# Mutation series on a nanobody against an ACT domain-containing protein

Target, an ACT domain-containing protein from Hyphomicrobiales (possibly one domain of it): MTNLAQPFVLTLTCDDRAGIVAAVTSQLHVLDTNIVESNQYWDRATNCFFMRIAFTPSGETSADRIERGLAPVLGQFEMQGRLIDCRKVTS

Starting nanobody, numbered sequentially along the chain: QVQLQESGGGLVQPGGSLRLSCAASGSIGPLAVMGWYRQPPGKQREWVATININGITGYADSVKGRFAISRDNAKNTVYLQMNDLKPEDTAVYYCNAISRRIDSWGQGTQVTVSS

Structure prediction before any mutation:
Amino acid sequence: MTNLAQPFVLTLTCDDRAGIVAAVTSQLHVLDTNIVESNQYWDRATNCFFMRIAFTPSGETSADRIERGLAPVLGQFEMQGRLIDCRKVTS
Amino acid sequence: QVQLQESGGGLVQPGGSLRLSCAASGSIGPLAVMGWYRQPPGKQREWVATININGITGYADSVKGRFAISRDNAKNTVYLQMNDLKPEDTAVYYCNAISRRIDSWGQGTQVTVSS
């Protein structure tokens, strides 16, 4: 981990369903990314699932490519997602 | 260096069907995600359907129940069966393929739904 790129951060929300974490993480793997941090949370009052994943790509990529690669999983679970490219986020 | 070759577009009457095909060449390994996007006249390109290597599919709400995406991983080919076509389905349809460091687009095929 000596050459860490700044991460992408993906946040997801949807109704809770079985298999969300596995599907999302498997898809990130095939897009050649390394997960750095993963947090999940289920709001029982609303039955909403929230997930935040920080990950780094193994090579050059764009947020748009990552979003298009995630589209099947986002569509399957009817998720709302936000991807932030932390390499480009500066104050 | 993946090249995408699209086919199957054309002119069709409302209620008709078309099947789009997109074959990927120049890559040996399976592609992680293949899919279809479309650009209606005067509008931004929009997602239609995608399928990953495991057969998980996603569809835009406007096409659910009418369109079916499938893939042949051995041929790196994706298909879009379009049924019950409507005038609002008129667009240039683009194939996209994504894998590790690959992000390739086809040149697009015109689908026109008109009397």

All structures and binding effects described here were predicted by computation, and none was measured.

Mutant 1. R101→W + D103→S removed two charges from CDR3 of the starting design, which served as the first template. That design had no reliable pose, so neither old residue had assignable contacts. The mutant ranked worse and was dropped. It also lacked a dependable pose, leaving no contacts to explain the decline.

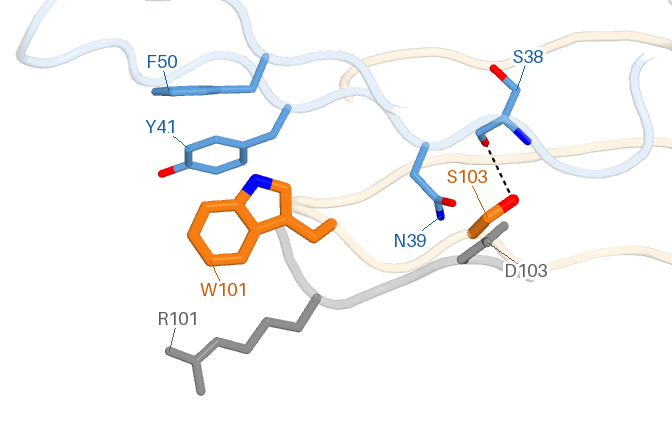
R101→W + D103→S near target S38, N39, Y41 and F50, with the old binder overlaid on the mutant's pose, old side chains in gray, new ones in orange and target residues in blue. Each close-up shows one of several predicted models, with close polar atoms joined by dashes; a bond that most other predictions lack is treated as absent in the text.

Mutant 2. I56→N replaced a branched hydrophobic residue in CDR2, with no assignable contacts, by a small amide. Computed binding went up sharply, and this became the template. The nanobody now had a defined pose, with N56 resting against target P72 and Q76. Isoleucine branches right next to the backbone, and that shape may have fitted poorly against this helix.

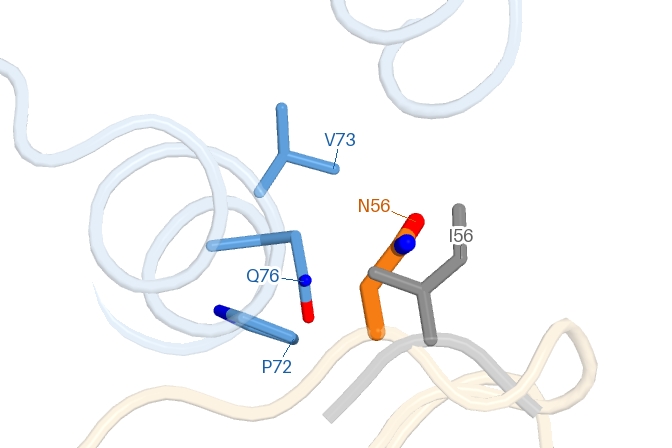
I56→N with target P72, V73 and Q76.

Mutant 3. I102→L exchanged isomers at a CDR3 position that only grazed target R65. Predicted affinity was essentially unchanged, and the template was kept. Leucine made the same marginal contact, suggesting that side-chain shape mattered little here.

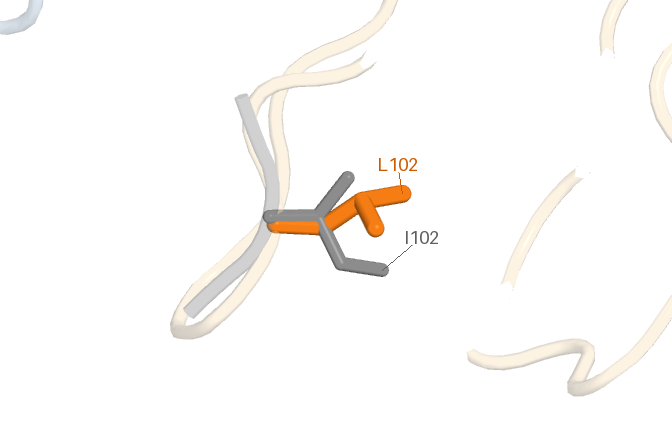
I102→L, with no target residue near enough to be shown.

Mutant 4. I28→S + T57→V altered CDR1 and CDR2. I28 had no persistent target contact, while the backbone of T57 hydrogen-bonded to target Q76. The calculation favored the pair, which was carried into the template. S28 also made no lasting contact, and V57 kept the bonds to Q76, including the one between backbones. The contacts did not explain the gain or show which mutation supplied it.

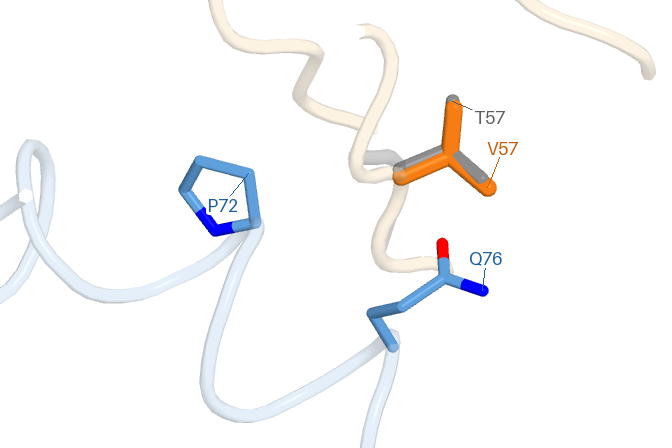
T57→V with target P72 and Q76.

Mutant 5. N52→E + D103→A added an acid to CDR2 and took one from CDR3. N52 had hydrogen-bonded to target Q27 and lain against Q27 and P72; D103 had leaned on target R65 and formed a salt bridge with R68. The mutant was predicted to bind far worse and could not be placed reliably. Losing either polar interaction could have been responsible.

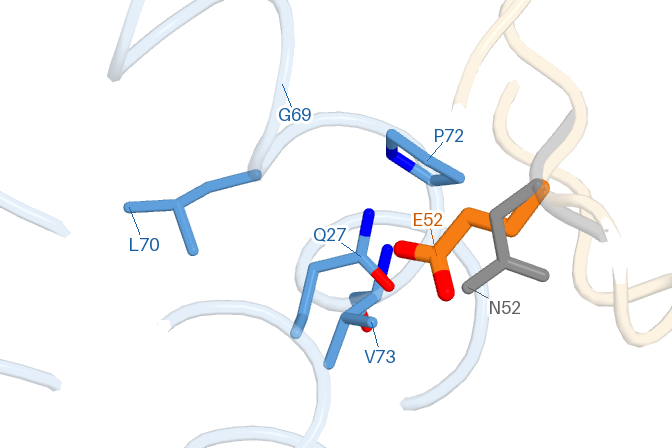
N52→E overlaid on the template's pose, with target Q27, G69, L70, P72 and V73.

Mutant 6. N96→D turned a CDR3 amide, hydrogen-bonded to target R68, into an acid of similar size. Computed binding went down, even though D96 formed a salt bridge with R68. That arginine already paired with binder D103, so a second carboxylate may have gained too little to repay the cost of shedding its water.

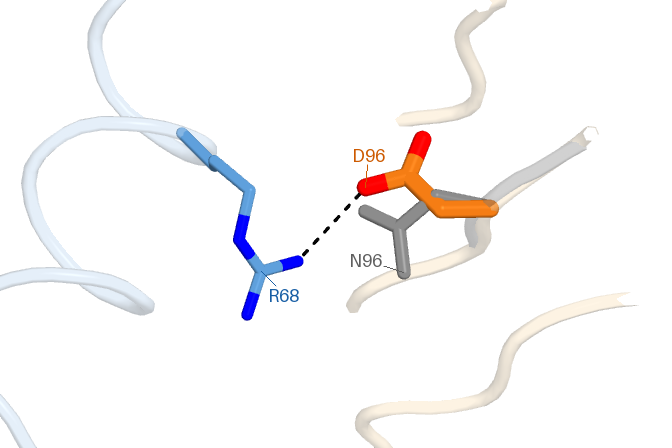
N96→D with target R68.

Mutant 7. G58→N added a side chain where CDR2 lightly brushed target A71, P72 and G75. The calculation strongly disfavored it. N58 hydrogen-bonded to the backbone of A71 and pressed against A71 and G75, but binder W47 lost target A71, binder N52 lost its bond to Q27, and binder N56 lost V73. The added bulk probably pushed the neighboring binder surface off the helix.

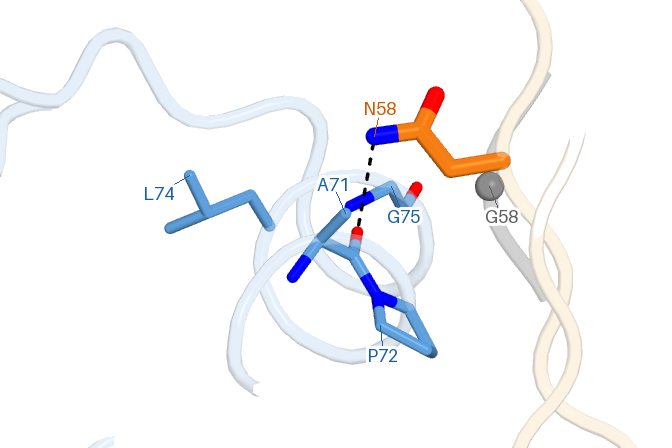
G58→N with target A71, P72, L74 and G75.

Mutant 8. N56→V put a small hydrophobic residue in place of the amide lying against target P72, V73 and Q76. Predicted affinity was far lower, and no trustworthy pose remained. Valine shares β-branching with the original isoleucine, which also gave no defined pose, so bulk close to the backbone was a plausible cause.

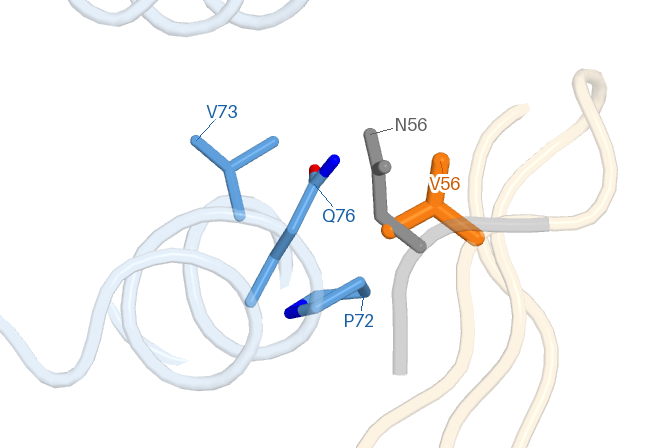
N56→V with target P72, V73 and Q76.

Mutant 9. N52→L + V57→T made one CDR2 position hydrophobic and returned another to its starting residue. N52 had engaged target Q27 and P72, and the V57 backbone had bonded to Q76. This mutant ranked far worse, with no reliable placement. Leucine cannot make the side-chain hydrogen bond to Q27, and T57 had allowed a pose in mutant 2, so suspicion fell on L52, although it was not tested alone.

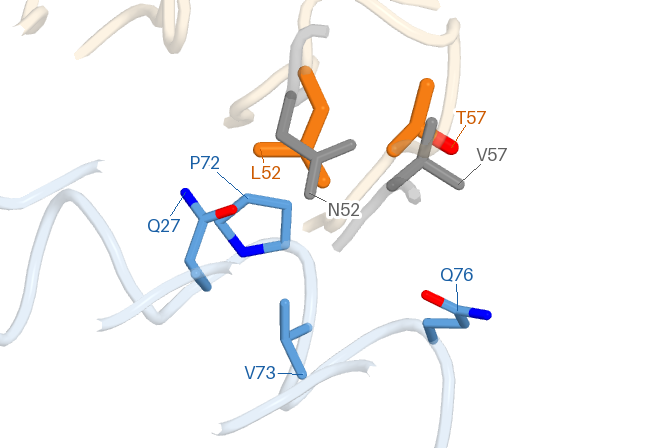
N52→L + V57→T with target Q27, P72, V73 and Q76.

Mutant 10. I102→S placed a small polar residue at the position that skimmed target R65. Computed binding held about level, and the template stayed. S102 still only skimmed R65, while binder R100 gained a hydrogen bond to the backbone of target H29 without evident benefit. Position 102 apparently did not need a hydrophobic side chain.

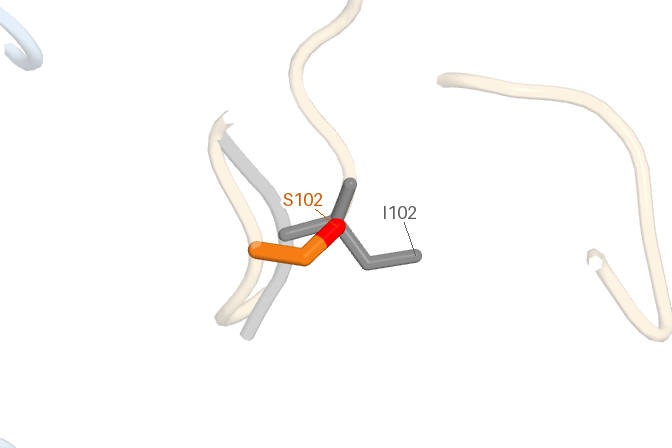
I102→S, with no target residue within drawing range.

Mutant 11. T50→W greatly enlarged a CDR2 residue that sat against target P72. The mutant was predicted to bind much worse, and its pose became uncertain. An indole ring was probably too large for a spot where threonine already reached the helix.

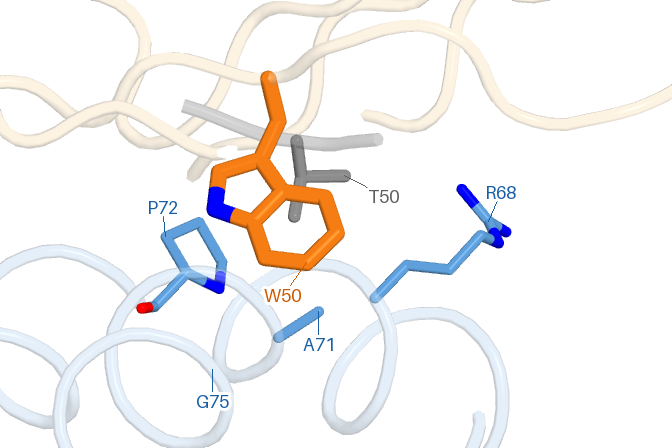
T50→W with target R68, A71, P72 and G75.

Mutant 12. N96→W + R100→N changed two CDR3 residues. N96 had hydrogen-bonded to target R68; R100 had formed a salt bridge with target D32 and bonded through its backbone to R65. Predicted affinity was lower. The pose shifted, leaving W96 just brushing R68 and G69 and N100 without a steady partner. Binder W47 gained contact with R68, and binder T50 and N56 gained hydrogen bonds to the R68 backbone and Q76, respectively. However, binder V33 lost G69 and P72, and binder Y37 lost R68. The new contacts seemingly did not make up for the old, and neither mutation could be singled out.

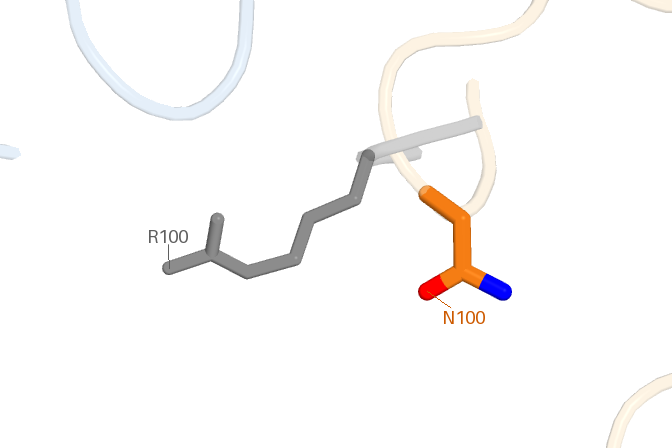
R100→N, with the old binder overlaid on the mutant's pose and no target residue close enough to draw.

Mutant 13. S99→R introduced a long cationic side chain where the CDR3 backbone hydrogen-bonded to target R65. It was disfavored by the calculation. R99 held no stable contact, and binder A32 came away from target V30, although binder R101 picked up target G59. Bulk or positive charge near R65 may have displaced the loop.

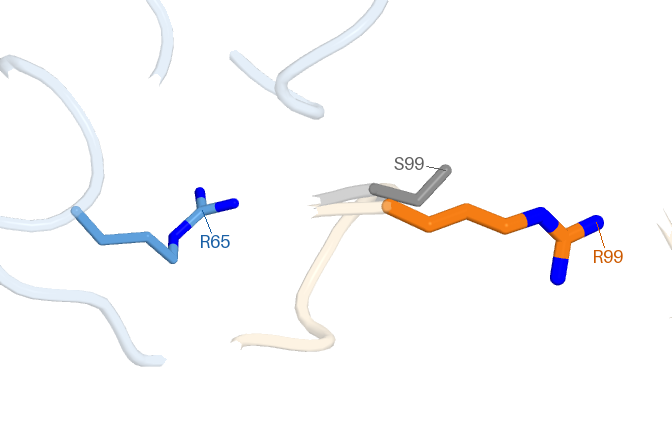
S99→R with target R65.

Mutant 14. N56→L + I102→T replaced the amide against target P72, V73 and Q76 and the residue grazing target R65. The mutant ranked about even with the template and was not adopted. L56 contacted only Q76, and T102 still grazed R65. Leucine, like asparagine, branches one carbon farther out than valine or isoleucine, so its tolerance suggested that shape mattered more than polarity at position 56.

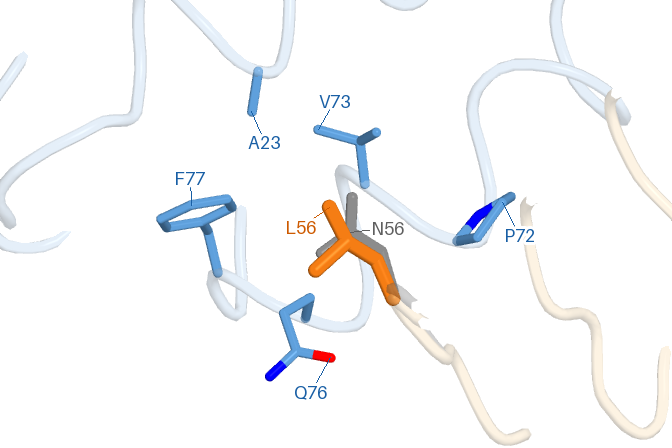
N56→L with target A23, P72, V73, Q76 and F77.

Mutant 15. G58→L + D103→N enlarged the glycine beside target A71, P72 and G75 and neutralized the acid that contacted R65 and paired with R68. Computed binding went down steeply, and no dependable pose emerged. Crowding at position 58 would agree with mutant 7, but removing the charge may also have contributed.

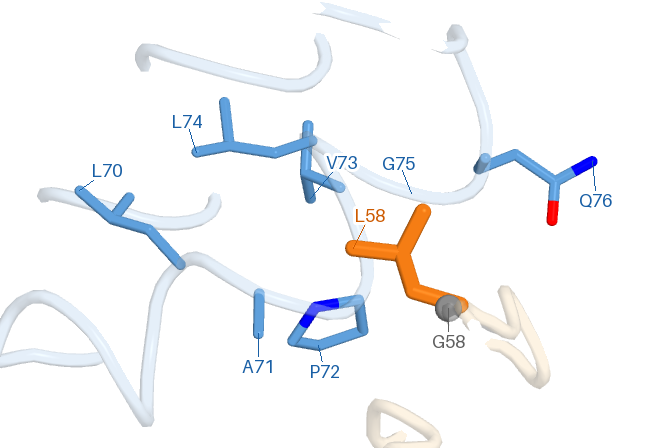
G58→L overlaid on the template's pose, with target residues L70 through Q76.

Mutant 16. T50→I + V57→N changed the residue resting on target P72 and the one whose backbone bonded to Q76. Predicted affinity was much lower. I50 reached R68 and A71 as well as P72, and N57 preserved the backbone bonds, but binder W47 lost its contact with A71. The larger I50 may have crowded out W47, though a cost from N57 could not be excluded.

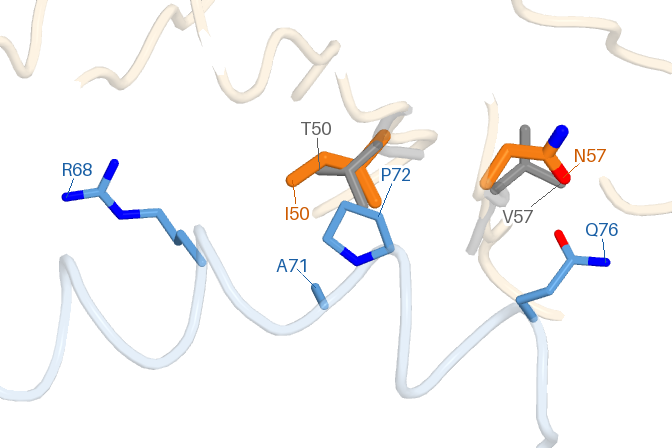
T50→I + V57→N with target R68, A71, P72 and Q76.

Mutant 17. R100→P + R101→G removed two adjacent arginines from CDR3. R100 had made a salt bridge with target D32 and a backbone hydrogen bond to R65, which R101 touched only lightly. The mutant was predicted to bind better and became the template. P100 settled against target V30 and the G101 backbone hydrogen-bonded to D32, while binder N56 lost V73. Proline and glycine may have formed a better-fitting turn, and less positive charge near the target's arginines may have helped. Neither mutation was tested separately.

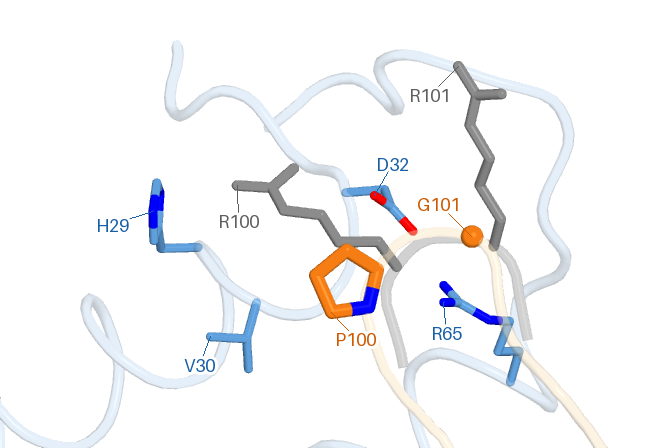
R100→P + R101→G with target H29, V30, D32 and R65.

Mutant 18. I98→E + S99→W brought an acid and a large aromatic residue into CDR3. I98 had lain along target R65 and R68, and the S99 backbone had bonded to R65. The pair was strongly disfavored by the calculation and gave no reliable pose. Glutamate may have given up nonpolar packing against the arginine stems, or tryptophan may have been too bulky at position 99, as arginine perhaps was.

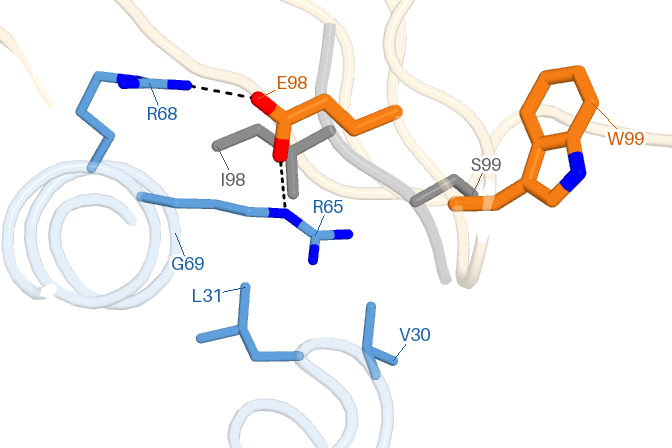
I98→E + S99→W with target V30, L31, R65, R68 and G69.

The best design overall was mutant 17, carrying I28→S + I56→N + T57→V + R100→P + R101→G. It ranked far better than the starting design and had a confidently predicted interface.

Final sequence: QVQLQESGGGLVQPGGSLRLSCAASGSSGPLAVMGWYRQPPGKQREWVATININGNVGYADSVKGRFAISRDNAKNTVYLQMNDLKPEDTAVYYCNAISPGIDSWGQGTQVTVSS

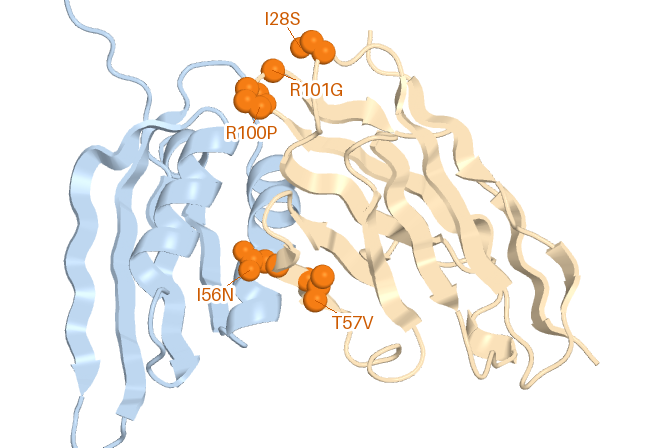
The final complex, with the target in pale blue, the binder in pale orange and side chains that differ from the start as orange spheres.

The predictions favored a binder that fitted closely along the target helix from R65 to Q76. Around target P72, that meant compact binder residues: V33, T50, an N52 amide that also bonded to target Q27, and glycine at 58, with framework W47 resting on target A71. Position 56 gave the largest gain with asparagine and tolerated leucine in a double mutant, but not β-branched valine or isoleucine. V57 held target Q76 through its backbone.

Around target R65 and R68, the favored arrangement combined one acid at D103, a neutral amide at N96, and packing from I98 and framework Y37 and W105. The backbones of binder S99 and I102 bonded to R65, while P100 and G101 met target V30 and D32. The side chain at 102 mattered little. The predictions argued against larger residues at 50, 58 and 99 and a second acid at 96. On the weaker evidence of double mutants, they also argued against replacing N52, I98 or D103, or adding bulk at 96.